Biochemist: A tyrosine sits among the strand residues of this site, offering both a ring and a hydroxyl. The target is a lipocalin-like domain-containing protein from Flammeovirga, and the binder is a nanobody.

Target sequence: MKKQIAYMIIMAVLLFSCEISTKTKKKNSTPKTFEQLQGNYILDSVRFIEILKTDVIPEHTSGKVRIEEDSIFLTFLYSNLTSEVNAKLVMDKDSVTVNEGGVTKAFLVHRKQRIYYVSLDRKAFIPFKKL

Starting nanobody: QVQLVESGGGLVQPGGSLRLSCAASGSTSGIYIMGWYRQAPGEQRESVASMLGDSIPIYADSVKGRFTISRDNAKNTVALQMNSLKPEDTAVYYCHARAQVRGREIDYWGQGTQVTVSS

A model of the two together, with the target as the first chain:
Amino acid sequence: MKKQIAYMIIMAVLLFSCEISTKTKKKNSTPKTFEQLQGNYILDSVRFIEILKTDVIPEHTSGKVRIEEDSIFLTFLYSNLTSEVNAKLVMDKDSVTVNEGGVTKAFLVHRKQRIYYVSLDRKAFIPFKKL
Amino acid sequence: QVQLVESGGGLVQPGGSLRLSCAASGSTSGIYIMGWYRQAPGEQRESVASMLGDSIPIYADSVKGRFTISRDNAKNTVALQMNSLKPEDTAVYYCHARAQVRGREIDYWGQGTQVTVSS
């Protein structure tokens, strides 16, 4: 319920605040919140070990994220299993969500120089550091 | 302690579908991965698909596009929808859970369910 309301409010604000006259470089294509997220990221293995509270992560573990405007492209390899996400970022009141095909798949959390790809139950956190 | 019980295995023709299910019971609060492994006769057990938390699926390349993992946190179950089955998918399929308990990783395994893909 509150997510859907937040989406509608955010979408309406973005549509009406779409630069009616000032469409220059400032707000051309990137919302303000997503502006801080732009760029390329790589799995932060040190942080991942800290989150898991273990001495070692599985072999063949890696990951990359690229954020361009409201698009996120993520690949994650964990113990030879892979995930690939091509999705959109959506503002949800207090958070940023990752939406693929109209379905919310995860939260994206930004803190300092890191982003975290977070499961909906908030039990899994995959940390990426900006390149 | 966590107990895992699989169901849904069986015999199916190539191109067919099966849905495996696994229920977790016991001290399940620390579980952060649930998924499926398989082992064919004479082979090593290999990972097939896992769900990190309740919403981050990861797959072996050999099953991408054919298998879908899903999780129901309300019932502590994980399911594997297997479509477009091939003879190479014939194996015993094991439910797996990984839990974080007091700074240690603990793996739990089910007893396995047979999947046979044959004419």

How do they meet?

Structural biologist: Mainly through the binder's CDR2 loop, which lies against that tyrosine, target Tyr78, and reaches target Leu120 and Asp121. Numbering is sequential along each chain, without an antibody scheme. All structures and binding effects here are computed, not measured.

Biochemist: The start is our template until something beats it. Binder Ile58 rests against target Phe76, Tyr78, Leu81, Thr82 and Ser83. With Ile58Leu, does the binder hold on any differently?

Structural biologist: Yes, it is predicted to hold on better, and this becomes the template. Leucine touches the same residues, though binder Lys64 loses its hydrogen bond to target Thr82. The contacts don't explain the gain; perhaps leucine's branching fits better.

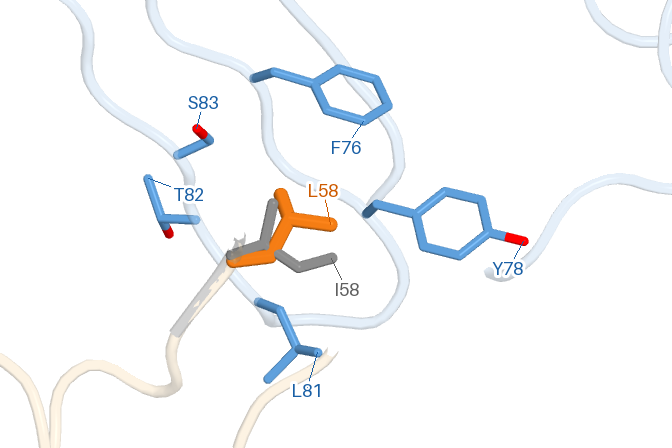
Ile58Leu, with the old side chain gray, the new one orange, and target residues including Phe76, Tyr78 and Leu81 blue. Here and below, any dashes link polar atoms that lie close in one sampled model; a bond that most other predictions lack is treated as absent in the text.

Biochemist: Binder Ile56 nestles against target Tyr117, Ser119 and Ile126. Is Ile56Phe a neutral swap?

Structural biologist: No, it's predicted to be very detrimental. The ring reaches target Leu74, Phe76 and Ser83 but leaves Ser119. It touches more, yet probably fits the space poorly.

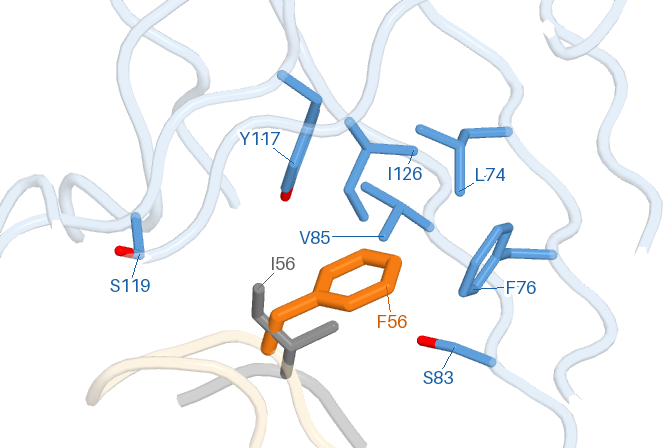
Ile56Phe among target Leu74, Phe76, Tyr117 and Ile126.

Biochemist: Binder Gly53, in CDR2, only grazes target Ser119, Asp121 and Ala124. Tighter or looser after Gly53Tyr?

Structural biologist: Much looser, in the model. Tyrosine meets target Ala124 and Ile126, but binder Asp54 loses its hydrogen bonds and packing with target Asp121. The bulk may displace the loop.

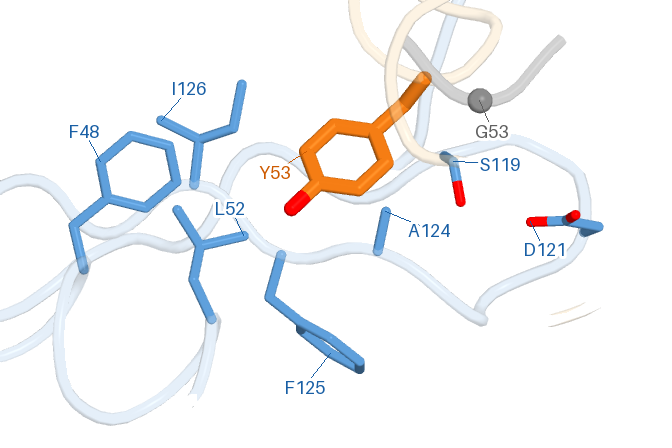
Gly53Tyr near target Asp121, Ala124 and Ile126.

Biochemist: Binder Ile33, in CDR1, contacts target Tyr78, and binder Glu105, in CDR3, brushes target Thr54. Does combining Ile33Leu, Ile56Phe and Glu105Gln outperform the template?

Structural biologist: No, it is predicted to underperform. Binder Leu33 and Gln105 keep those contacts, and Phe56 sits as it did alone. That earlier result makes the ring the likely cause.

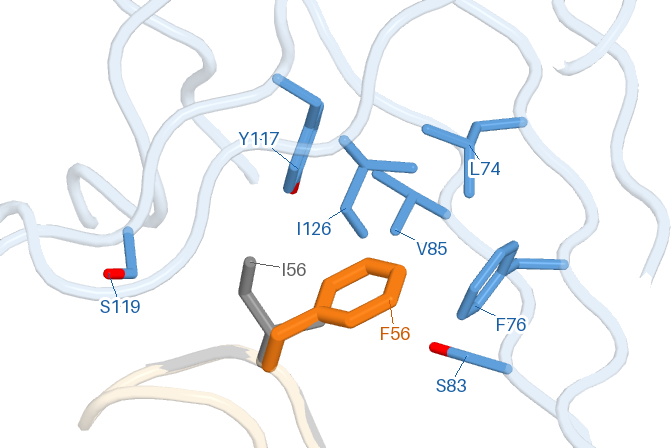
Ile56Phe with target Phe76, Ser83 and Tyr117.

Biochemist: Beside binder Ile56, the Pro57 backbone hydrogen-bonds to target Ser83, while binder Gln100, in CDR3, bonds to the backbone of target Leu52. Does a trial of Ile56Arg, Pro57Lys and Gln100Leu gain or lose affinity?

Structural biologist: It loses a great deal of predicted affinity. No reliable pose emerges, so there are no contacts to interpret. Putting charge against a largely hydrophobic patch could contribute.

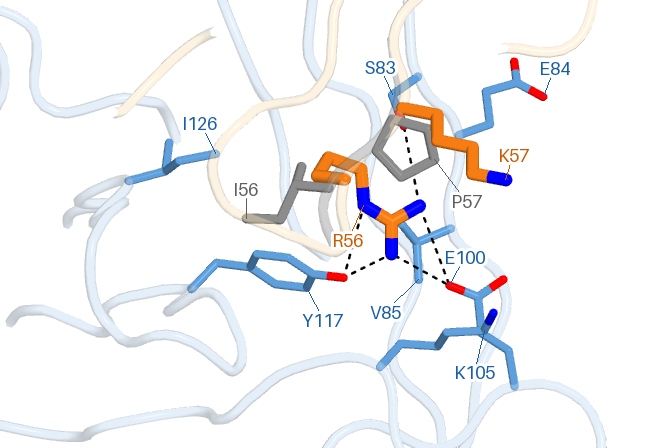
Ile56Arg and Pro57Lys with target Ser83, Glu84 and Tyr117.

Biochemist: Binder Asp54 lies against target Leu120 and Asp121, hydrogen-bonding to their backbone despite the nearby like charge. Binder Ser55 bonds to the backbone of target Lys105 and Leu120, and binder Ala99 has no steady partner. Do Asp54Phe, Ser55Gly and Ala99Thr together change the hold?

Structural biologist: Yes, the modelled hold is far weaker. Phenylalanine keeps the packing and bonds through its backbone, binder Thr99 stays unengaged, and binder Arg71 gains a salt bridge to target Asp121. But the side-chain hydrogen bonds from binder positions 54 and 55 vanish, which may cost more.

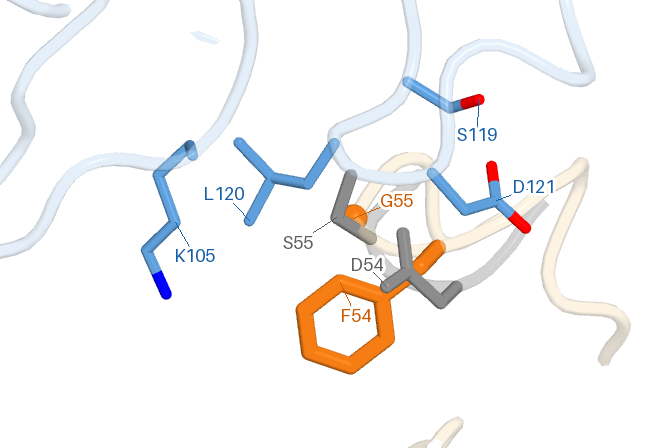
Asp54Phe and Ser55Gly beside target Lys105, Leu120 and Asp121.

Biochemist: Binder Tyr32, in CDR1, leans on target Leu52, and binder Arg98, in CDR3, hydrogen-bonds to target Tyr78. Is the combination of Tyr32Ala, Ile56Phe and Arg98Tyr neutral?

Structural biologist: No, it's computed to be detrimental. Binder Ala32 loses contact, Tyr98 bonds to the backbone of target Leu52 instead, and binder Ile33 and Leu58 come off target Tyr78. With the phenylalanine also present, the blame can't be divided.

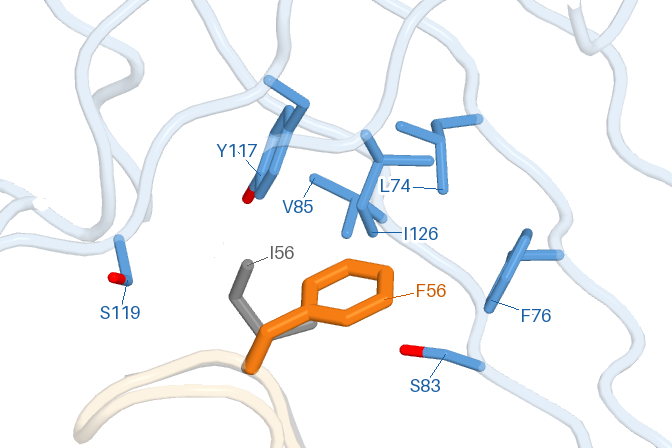
Ile56Phe near target Leu74, Phe76 and Ile126.

Biochemist: The template still has Ile33 on target Tyr78, Gln100 bonded to target Leu52, and Glu105 skimming target Thr54. Tighter or looser after Ile33Leu, Gln100Ser and Glu105Gln?

Structural biologist: Tighter, by prediction, so all three join Leu58 in the template. Binder Leu33 stays on target Tyr78, and binder Ser100 bonds to the backbone of target Lys53. The backbones of binder Gly103 and Gln105 bond to target Asp55, and the glutamine rests on target Val56. CDR3 seems to settle along this target loop, though no single swap can take the credit.

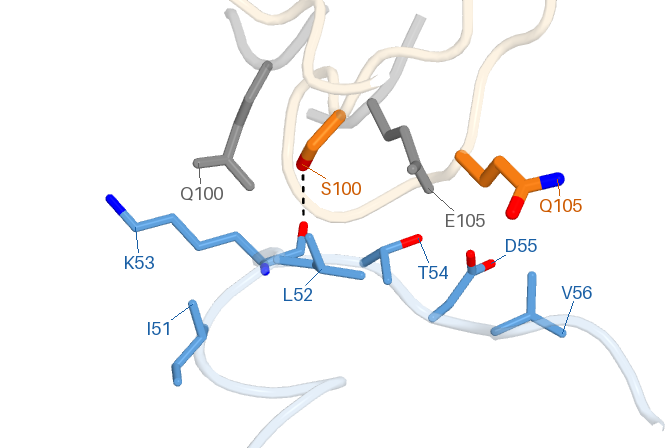
Gln100Ser and Glu105Gln along target Lys53, Thr54, Asp55 and Val56.

Biochemist: Binder Ser50 grazes target Leu81, while binder Asp54 and Gly103 bond to the target's backbone. Does a variant with Ser50Gly, Asp54Glu and Gly103Pro outperform the new template?

Structural biologist: No, it underperforms badly in the prediction. Glycine still grazes target Leu81, but the longer glutamate loses aspartate's side-chain bonds while staying near the like charge. Proline has no backbone NH, and CDR3 loses its bonds to target Asp55. Either loss could matter.

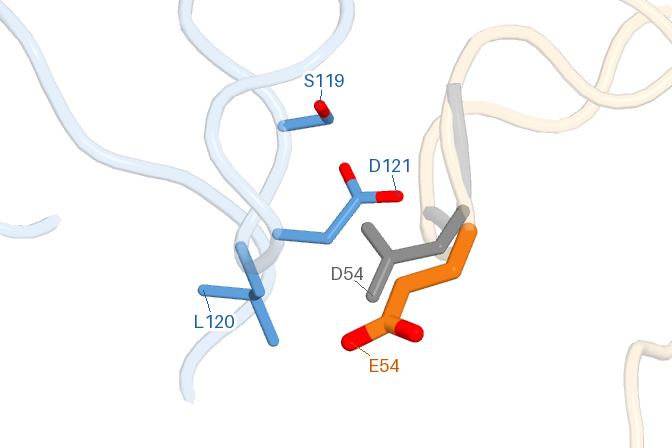
Asp54Glu beside target Ser119, Leu120 and Asp121.

Biochemist: Binder Asp54 still sits against target Leu120 and the acidic Asp121. Does Asp54Tyr alone gain or lose affinity?

Structural biologist: It loses predicted affinity. The ring lies against target Asp121 and Lys123 without hydrogen-bonding, and binder Ser55 stops packing against target Leu120. Aspartate's bonds apparently outweigh any repulsion.

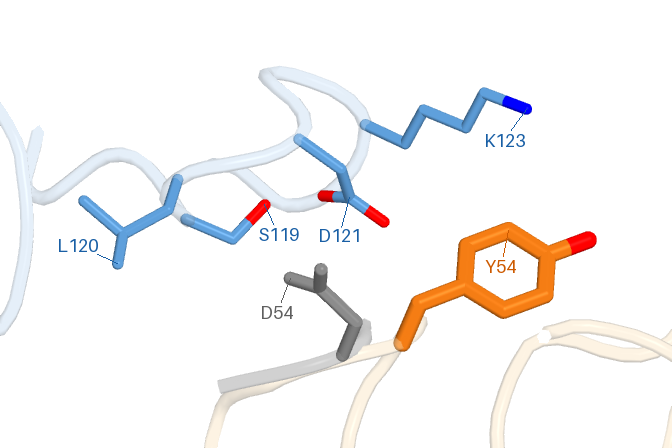
Asp54Tyr with target Leu120, Asp121 and Lys123.

Biochemist: If we swap in Asp54Phe by itself at that spot, does the binder hold on differently?

Structural biologist: Yes, its expected hold weakens. Phenylalanine also meets target Asp121 and Lys123, and again packing seems a poor substitute for bonds to the target's backbone.

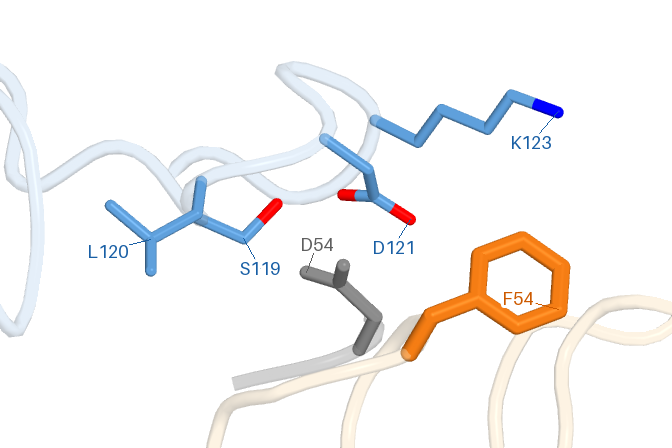
Asp54Phe with target Leu120, Asp121 and Lys123.

Biochemist: In CDR2, the binder's own Leu52 contacts target Ala124 and Ile126. The backbones of binder Pro57 and Tyr59 bond to target Ser83 and Thr82, respectively. Are Leu52Trp, Pro57Leu and Tyr59Gln together neutral?

Structural biologist: No, they're predicted to be strongly detrimental. The backbone bonds survive, and tryptophan spreads onto target Phe48, Leu52, Phe76 and Tyr78 while leaving Ile126. It may be too bulky, or the loop may miss proline's stiffness.

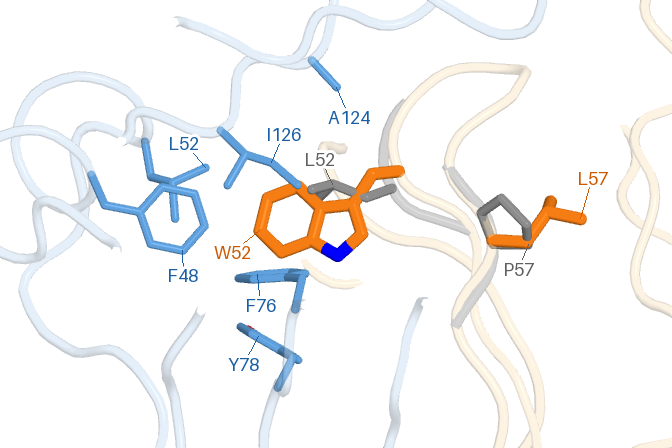
Leu52Trp and Pro57Leu with target Phe48, Phe76, Tyr78 and Ile126.

Biochemist: Binder Asp54 bonds to target Leu120 and Asp121, binder Ser100 to target Lys53, and binder Gln105 to target Asp55. Tighter or looser after Asp54Tyr, Ser100Val and Gln105Arg?

Structural biologist: Far looser, as modelled. Tyrosine meets target Lys123, valine meets target Lys53, and arginine scarcely reaches target Val56. All those hydrogen bonds go, along with binder Gly103's, so both loops probably suffer.

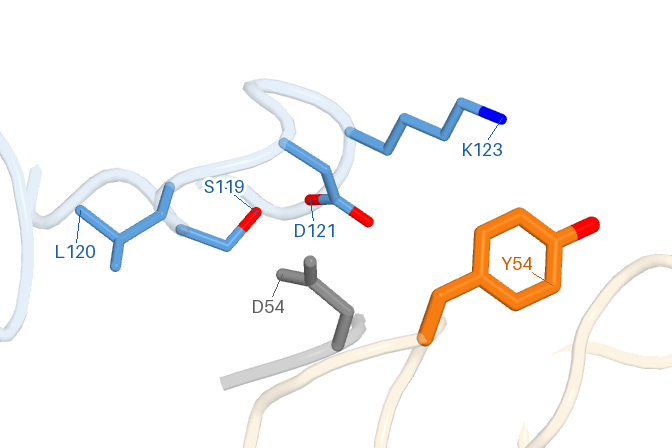
Asp54Tyr near target Asp121 and Lys123.

Biochemist: Binder Ser55 now touches target Leu120 and bonds to its backbone. Does Ser55Thr outperform the template?

Structural biologist: No, its predicted binding falls far short. Threonine touches target Lys105 and Leu120 but bonds to the Lys105 backbone instead. Its extra methyl may steer the hydroxyl away in a cramped spot.

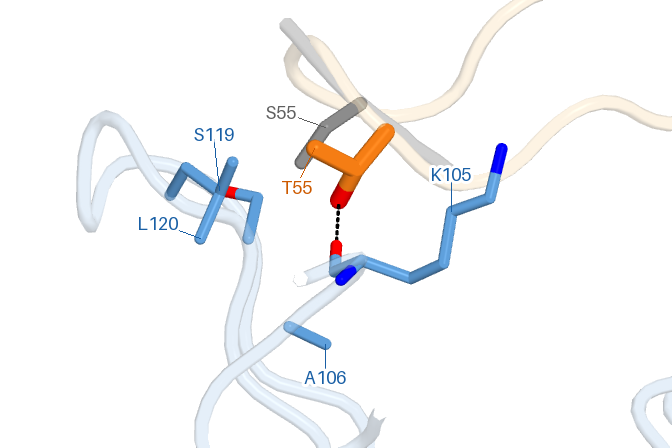
Ser55Thr with target Lys105 and Leu120.

Biochemist: Binder Leu52 sits on target Ala124 and Ile126, binder Ser100 bonds to target Lys53, and binder Arg104 skims target Lys53 through Asp55. Do Leu52Thr, Ser100Val and Arg104Pro gain or lose affinity?

Structural biologist: Computed affinity drops sharply. Threonine keeps only target Ala124, valine trades a hydrogen bond for packing against target Leu52 and Lys53, and proline just brushes that lysine. CDR3's bonds to target Asp55 disappear, and binder Leu58 leaves target Tyr78, so the damage may be shared.

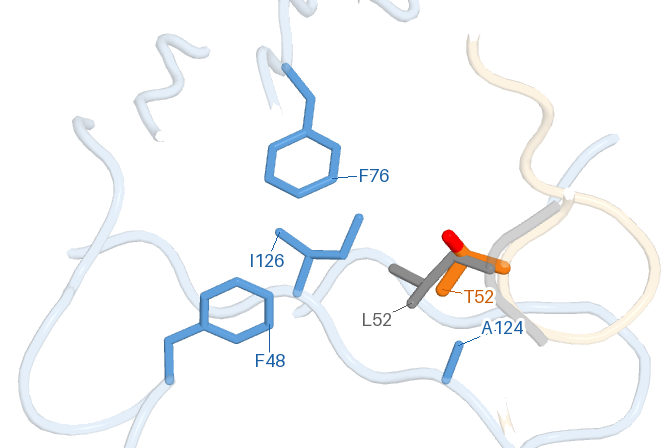
Leu52Thr near target Phe76, Ala124 and Ile126.

Biochemist: Back at binder Asp54, with its bonds to the backbone of target Leu120 and Asp121, does Asp54His change the hold?

Structural biologist: Yes, the predicted hold weakens. Histidine touches and hydrogen-bonds to target Asp121, and binder Arg104 gains a salt bridge to target Asp55. Yet like every replacement tried here, it lacks aspartate's side-chain bonds to the backbone, the likely common cost.

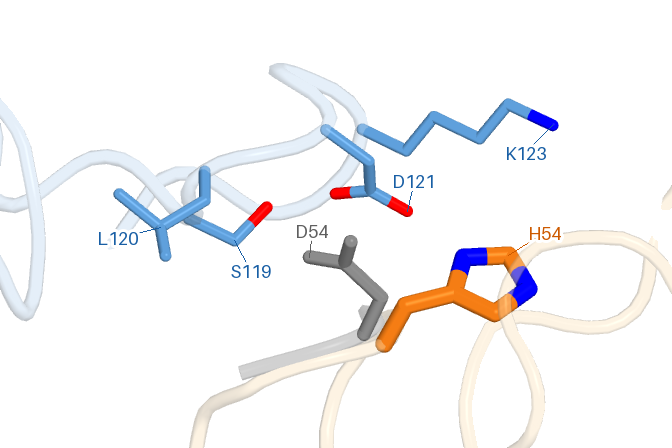
Asp54His beside target Leu120, Asp121 and Lys123.

Biochemist: Which design comes out best overall?

Structural biologist: The template carrying Ile33Leu, Ile58Leu, Gln100Ser and Glu105Gln. It is predicted to bind far better than the start, with a confidently modelled interface.

Final sequence: QVQLVESGGGLVQPGGSLRLSCAASGSTSGIYLMGWYRQAPGEQRESVASMLGDSIPLYADSVKGRFTISRDNAKNTVALQMNSLKPEDTAVYYCHARASVRGRQIDYWGQGTQVTVSS

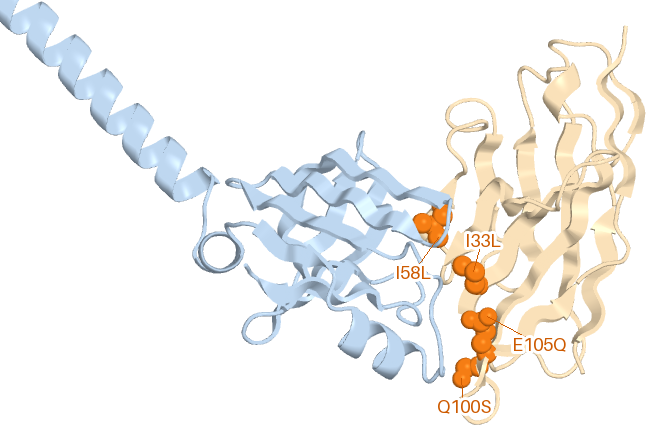
The final complex, with the target pale blue, the binder pale orange and the side chains changed from the start as orange spheres.

Biochemist: So what does this target want from a binder?

Structural biologist: The predictions favor medium-sized aliphatic side chains in CDR2: binder Leu58 against target Phe76, Tyr78 and Leu81, and binder Leu52 and Ile56 around target Ile126. Between them, they favor the binder's compact Gly53, Asp54 and Ser55, with the aspartate and serine bonding to the backbone around target Leu120. Binder Leu33 and Arg98 also engage target Tyr78. In CDR3, they favor Ser100, Gly103 and Gln105 as a set, hydrogen-bonding along the target loop from Lys53 to Val56.

They disfavor aromatic rings at binder positions 53, 54 and 56, and even threonine at 55. Resizing binder Leu52 or putting proline into CDR3 also looks unfavorable, though those swaps appear only in combinations. On this target, modelled binding seems to depend more on shape and well-placed hydrogen bonds than on added bulk.